# A minibinder for the putative glutaredoxin Rv3198A

The starting design is an 88-residue minibinder that lays two helices against Rv3198A, a putative glutaredoxin from Mycobacterium tuberculosis. The structures are computed, and each binding outcome is predicted from the modelled interface rather than measured.

Target sequence: MITAALTIYTTSWCGYCLRLKTALTANRIAYDEVDIEHNRAAAEFVGSVNGGNRTVPTVKFADGSTLTNPSADEVKAKLVKIAG

Starting design: NLSPSMKRLLARELWKSLRGFIKKFREIEKMARAGEPYEYEFWELYDGFLAFKEMAEEQPEFLRKNPEFKRRLERLNREMERMKRRLQ

Predicted starting complex, target first:
């Protein structure tokens, strides 16, 4: 199974998530999406990286690092940093 | 500028999000009627909704072509504003 370089944790009632996904797709950045509302393990992971808050969108990169509510530019910059 | 495939994706995501907001708001209304704490969850929903509404309003052609979406969005907005006023 081929996985994307990054995972976006979302809910269906998240305007910031929609904005980020749209911007990433426009920038041709592939991602997997995980809806935390129906995935307890994912929700716990998001909480663990956000001081107990289940804040979305949260983006996880291949190296395990995360960004909370990032812009597409911040995601791109981090992808470049991880590659280098 | 959105390609045709990007427009189809955005339309699908806008409808999915609208349904998600409606469902979550109904859950919060049920919590309120049951006397359960709901204010934090409402404000979290409302903040996300403002961002969603802005995105939808940036798509005038989509709104023109999808009057049911627009009607449901406007109804939800009115209902959320009503709850906001009760909490202020």
């Amino acid at each position: 199974m081929i996985t994307a370089a990054l995972t976006i944790y979302t809910t269906s009632w998240c305007g910031y998530c929609l904005r980020l996904k749209t911007a990433l797709t426009a920038n041709r950045i592939a991602y997997d999406e995980v809806d935390i509302e129906h995935n307890r393990a994912a929700a716990e992971f998001v909480g663990s990286v956000n001081g107990g808050n289940r804040t979305v969108p949260t983006v996880k990169f291949a190296d395990g690092s995360t960004l909370t509510n990032p812009s597409a530019d911040e995601v791109k910059a981090k992808l470049v940093k991880i590659a280098g | 500028n959105l390609s045709p495939s990007m427009k189809r994706l955005l339309a699908r995501e806008l409808w999915k999000s609208l349904r998600g907001f409606i469902k979550k708001f109904r859950e919060i209304e049920k919590m309120a009627r049951a006397g359960e704490p709901y204010e934090y969850e409402f404000w979290e929903l409302y903040d996300g909704f403002l961002a969603f509404k802005e995105m939808a309003e940036e798509q005038p052609e989509f709104l023109r072509k999808n009057p049911e979406f627009k009607r449901r969005l406007e109804r939800l907005n009115r209902e959320m504003e009503r709850m906001k006023r009760r909490l202020q």

The binder's F21 and K24 on helix 1, and E44 and L45 on helix 2, gather around the target's loop residue W13. Binder G48 makes a backbone-to-backbone hydrogen bond with target G15. From there, binder A51, F52 and M55 follow a target helix, covering its G15, Y16, L18, R19 and T22. Salt bridges join binder E13 to target K21, binder K24 to target E37, and binder E54 and E58 to target R19.

## Step 1: L45M

On binder helix 2, L45M increases predicted affinity. Both side chains rest against target W13, and the salt bridge from binder K24 to target E37 is lost, so the contacts do not explain the gain. This variant becomes the working design, the basis for the next mutation.

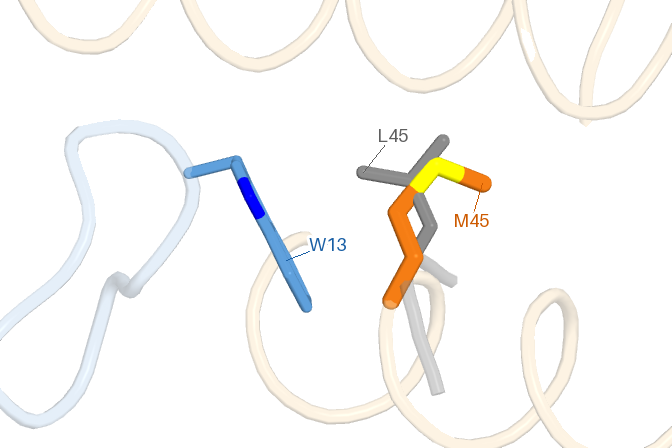
L45M beside target W13, with the old side chain in gray, the new one in orange and the target in blue. Dashes in these pictures mark polar contacts in a single prediction; the text counts only contacts that most of the models share.

## Step 2: S17Y and E44W

With S17Y on helix 1 and E44W on helix 2, the modelled interaction gets stronger. The serine only grazes target S12 and L18. Tyrosine reaches further, packing against target S12, C14 and L18 and hydrogen bonding to target K21 and the backbone of T11. At position 44, tryptophan keeps the contact with target W13 and adds one with target R54.

Both rings plausibly bury more surface, but this step cannot divide the credit between them. Both mutations enter the working design.

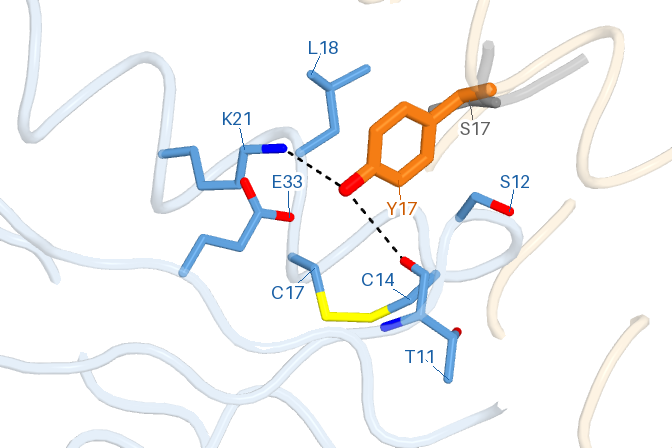
S17Y among target T11, S12, C14, L18 and K21.

## Step 3: K24R

K24R, on helix 1, leaves predicted binding about the same. Arginine lies against target W13 as lysine does, and either long, flexible, positively charged side chain seems to suit this spot. The working design keeps K24.

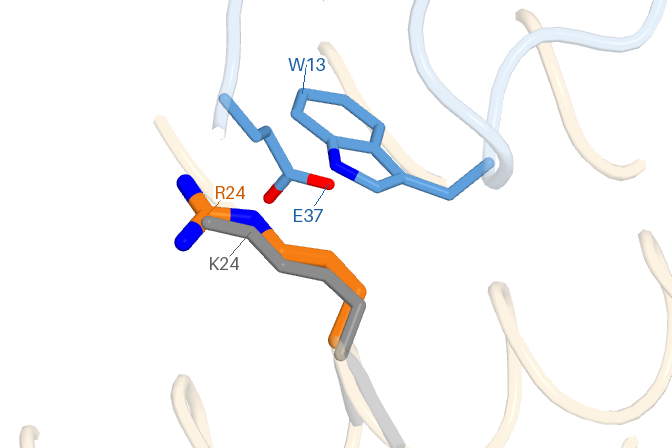
K24R with target W13 and E37.

## Step 4: M45A

Shortening a helix 2 side chain with M45A makes little difference to the ranking. Even alanine touches target W13, which suggests that methionine's length is not essential in this setting. M45 stays.

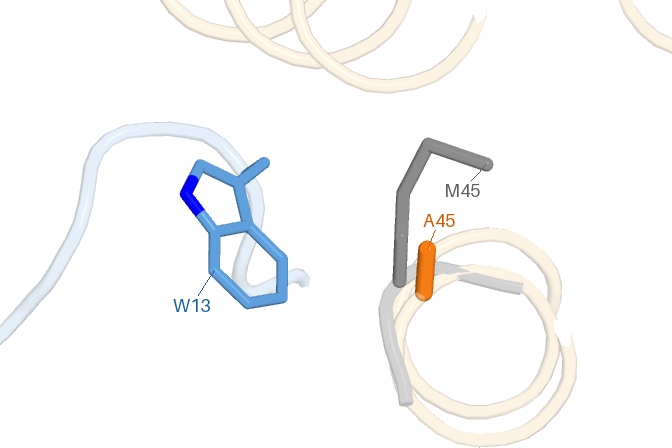
M45A next to target W13.

## Step 5: K24F

K24F, on helix 1, is predicted to impair binding severely. Phenylalanine still meets target W13, but binder M45 loses its contact with that ring. A rigid aromatic group may disturb packing that a flexible lysine accommodates. An unfavorable approach between binder E27 and target E37 also disappears, evidently without making up the loss. K24 is retained.

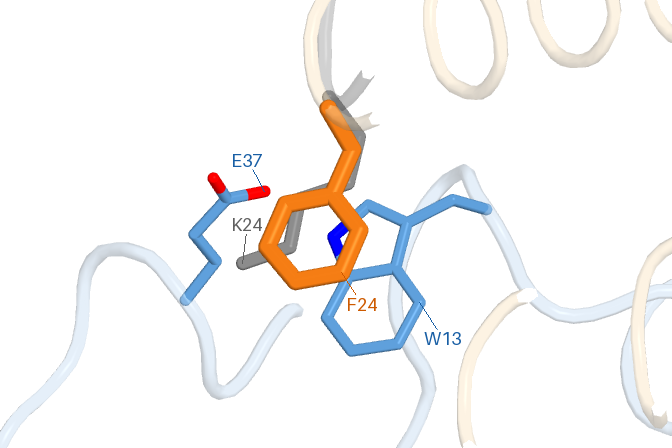
K24F with target W13 and E37.

## Step 6: Y17S

Predicted affinity decreases when Y17S returns serine to helix 1. The hydrogen bonds to target T11 and K21 vanish, and the ring's packing shrinks to a light touch on target S12 and L18. Because binder W44 is still present, this comparison isolates a contribution from tyrosine in the current working design, which keeps Y17.

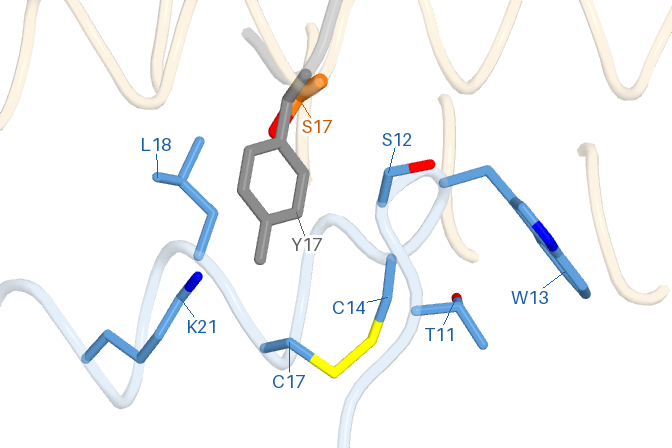
Y17S facing target T11, S12, C14, L18 and K21.

## Step 7: M45L

Restoring leucine on helix 2 with M45L has no clear effect on predicted affinity. Leucine takes over methionine's contact with target W13. Elsewhere, binder W44 comes off that ring, and binder Y40 gains a hydrogen bond to target N53.

Methionine's advantage in step 1 therefore seems to depend on the surrounding sequence. M45 remains in place.

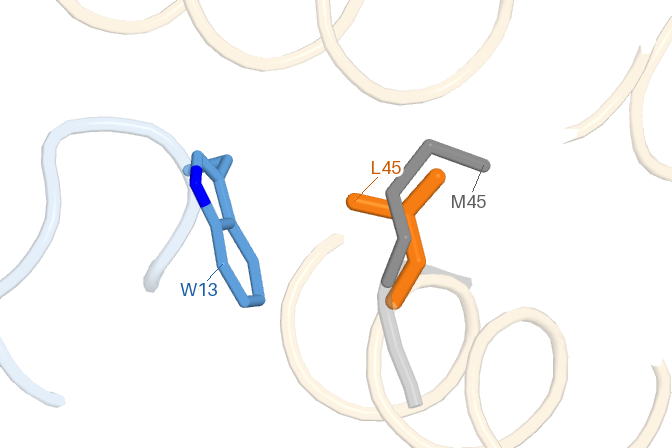
M45L beside target W13.

## Step 8: Y17L

With Y17L on helix 1, predicted binding is far weaker. Of tyrosine's partners, leucine keeps only target L18, and its side chain cannot form hydrogen bonds. The wider interface shifts too: binder L10 and L14 move onto target L18, binder F52 leaves it, and binder D47 stops packing against target Y16.

Hydrophobic bulk alone appears to be a poor substitute for tyrosine, perhaps because a branched side chain changes how the helices sit. The working design is unchanged.

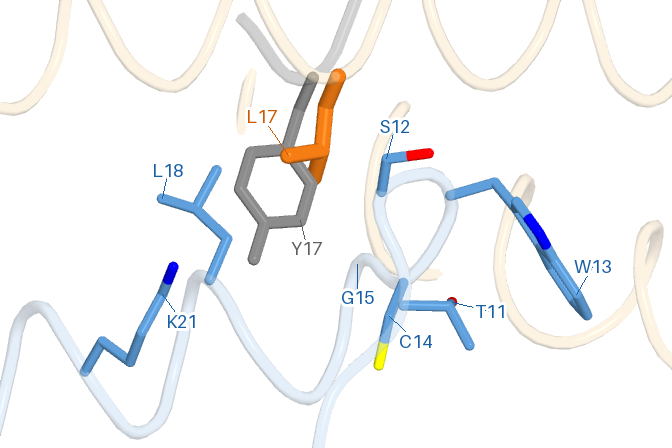
Y17L with the target stretch from T11 to G15, plus L18 and K21.

## Step 9: K24Y

The helix 1 variant K24Y ranks worse. Tyrosine contacts target W13 in place of lysine, while binder M45 separates from W13 and binder M55 from target T22. Phenylalanine costs the same M45 contact, supporting the inference that a ring at position 24 crowds the packing around the target's tryptophan. Lysine is kept.

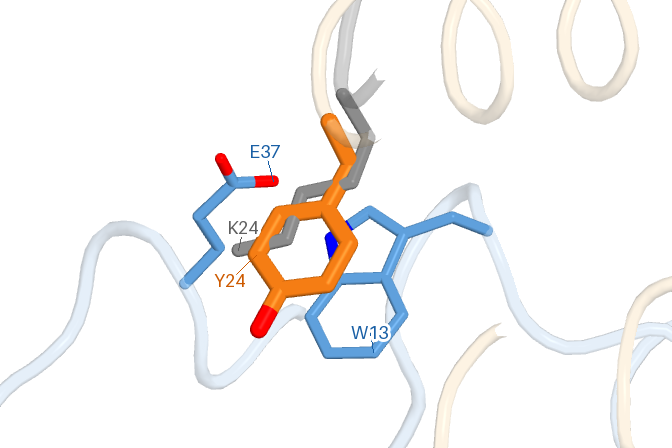
K24Y near target W13 and E37.

## Step 10: A51V

A51V, on helix 2, is predicted to improve binding. Alanine sits against target G15 and Y16, and its backbone hydrogen bonds to target R19. Valine preserves the G15 and Y16 contacts and packs against R19 instead.

A slightly larger nonpolar side chain probably fills this space more snugly, enough to outweigh losing both the hydrogen bond and the salt bridge from binder E54 to target R19. V51 joins the working design.

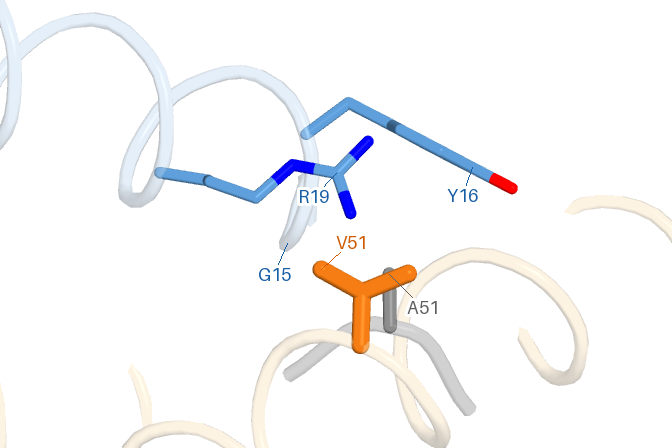
A51V against target G15, Y16 and R19.

## Step 11: F21W

Enlarging a helix 1 ring with F21W makes the modelled interaction much weaker. Phenylalanine fits against target W13 and C14, and tryptophan extends to target G15 as well. However, binder Y17 loses its hydrogen bond to the target T11 backbone, and binder M55 loses touch with target T22.

The larger ring may wedge the surfaces apart, gaining a local contact at its neighbors' expense. F21 stays.

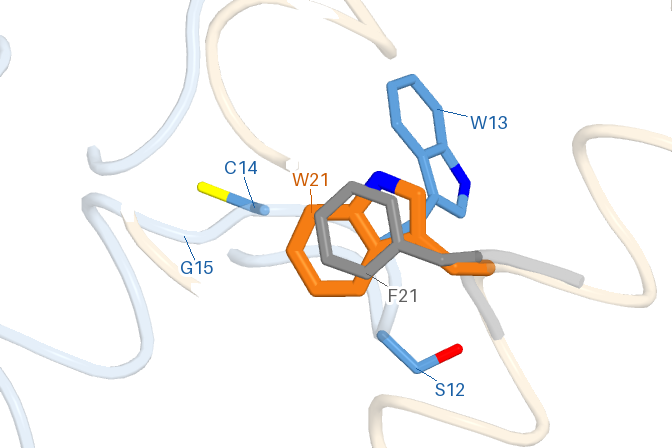
F21W alongside target S12, W13, C14 and G15.

## Step 12: Y17S

Y17S, now made with V51 present, ranks about level with the working design. As before, serine gives up the hydrogen bonds to target T11 and K21 and only brushes target S12 and L18. This time binder K16 gains a salt bridge to target E33, and binder M6 reaches target T22.

Those additions may compensate, so tyrosine's predicted benefit looks dependent on context. Y17 is carried forward.

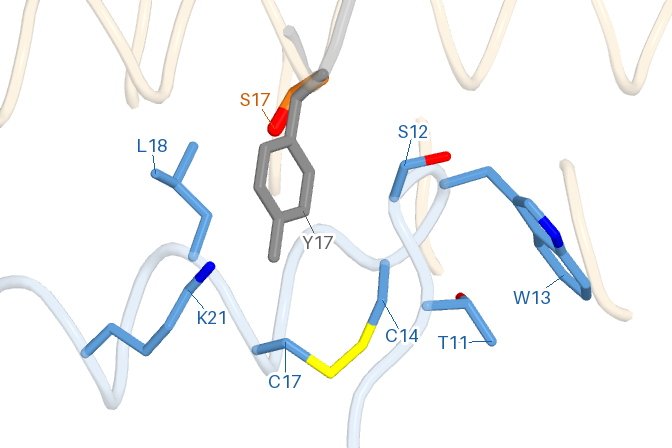
Y17S with target T11, S12, C14, L18 and K21.

## Step 13: W44Y

Predicted binding is essentially unchanged by W44Y on helix 2. In the current working design, tryptophan leans on target T55. Tyrosine instead meets target W13 and hydrogen bonds to the backbone of target V56. The rings seem to offer different contacts of similar worth, and W44 is retained.

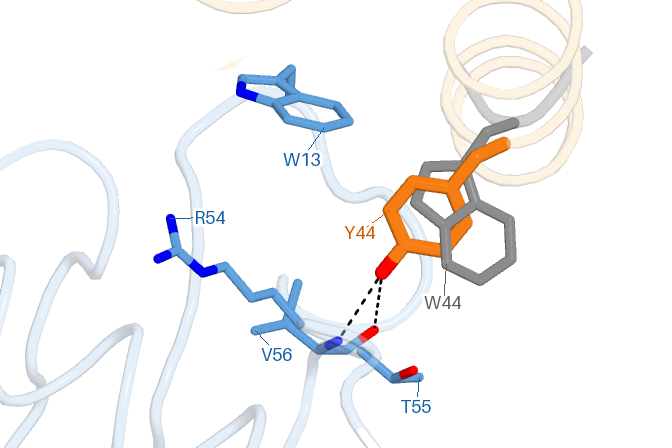
W44Y among target W13, R54, T55 and V56.

## Step 14: K24R and E41D

Pairing K24R on helix 1 with E41D on helix 2 leaves predicted affinity roughly where it is. Arginine again preserves the contact with target W13, and neither acidic residue at position 41 engages the target consistently. A salt bridge appears between binder K16 and target E33 without a clear net benefit. Neither mutation is adopted.

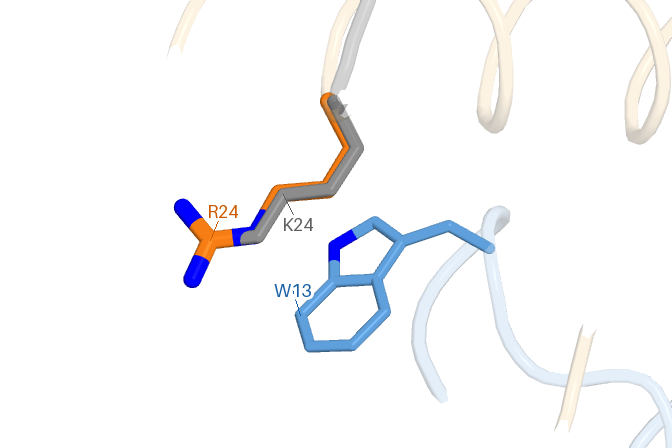
K24R beside target W13.

## Step 15: W43F and F52M

The modelled interaction holds about steady with W43F and F52M, both on helix 2. Neither ring at position 43 has a lasting contact with the target. At position 52, methionine covers target L18 as phenylalanine does, suggesting that this nonpolar contact need not be aromatic. W43 and F52 remain.

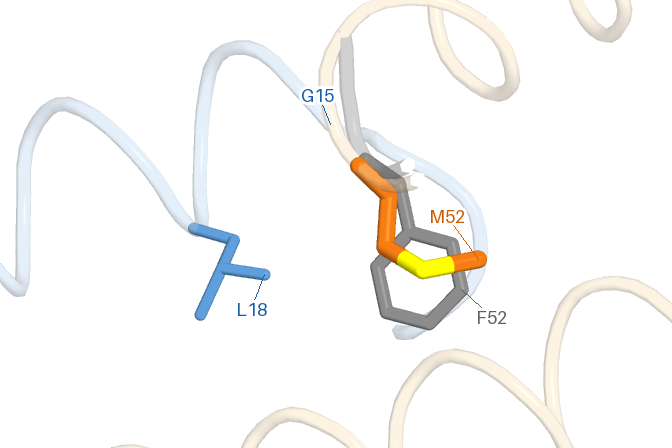
F52M with target G15 and L18.

## The final design

The best design overall is the one from step 10, carrying S17Y, E44W, L45M and A51V. It ranks far better than the start, and its interface is predicted with confidence.

Final sequence: NLSPSMKRLLARELWKYLRGFIKKFREIEKMARAGEPYEYEFWWMYDGFLVFKEMAEEQPEFLRKNPEFKRRLERLNREMERMKRRLQ

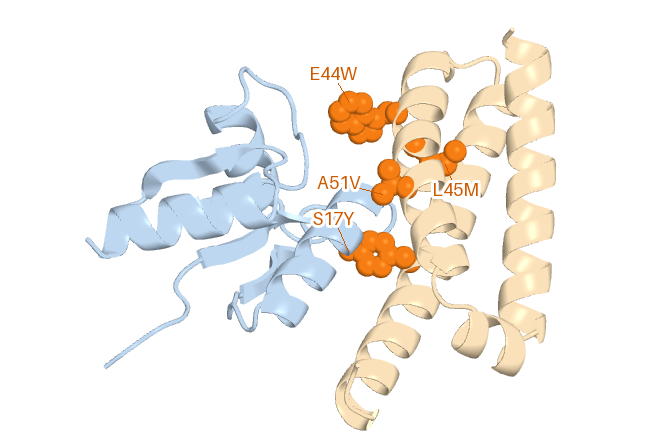
The final complex, with the target in pale blue, the binder in pale orange and side chains that differ from the start as orange spheres.

## What this target wants from a binder

The predictions favor a binder that encloses target W13 without crowding it. That means phenylalanine rather than tryptophan at binder position 21, and a flexible lysine or arginine at 24. Position 44 accepts tryptophan or tyrosine. With Y17 and W44 present, position 45 tolerates methionine, leucine or alanine.

At binder position 17, the predictions lean toward tyrosine, which combines ring packing with hydrogen bonds to target T11 and K21. Serine ranks worse in one background but keeps pace once V51 is present.

Along the target helix, they favor valine over alanine at binder position 51, against target G15, Y16 and R19, with nonpolar phenylalanine or methionine at 52 against target L18. The final interface also retains the backbone hydrogen bond of binder G48, the packing of binder M55 and the salt bridge from binder E13 to target K21, although no step tests these positions.

The substitutions to avoid in the binder are leucine at 17, tryptophan at 21, and phenylalanine or tyrosine at 24. Each still touches the target, yet comes with lost contacts elsewhere and weaker predicted binding.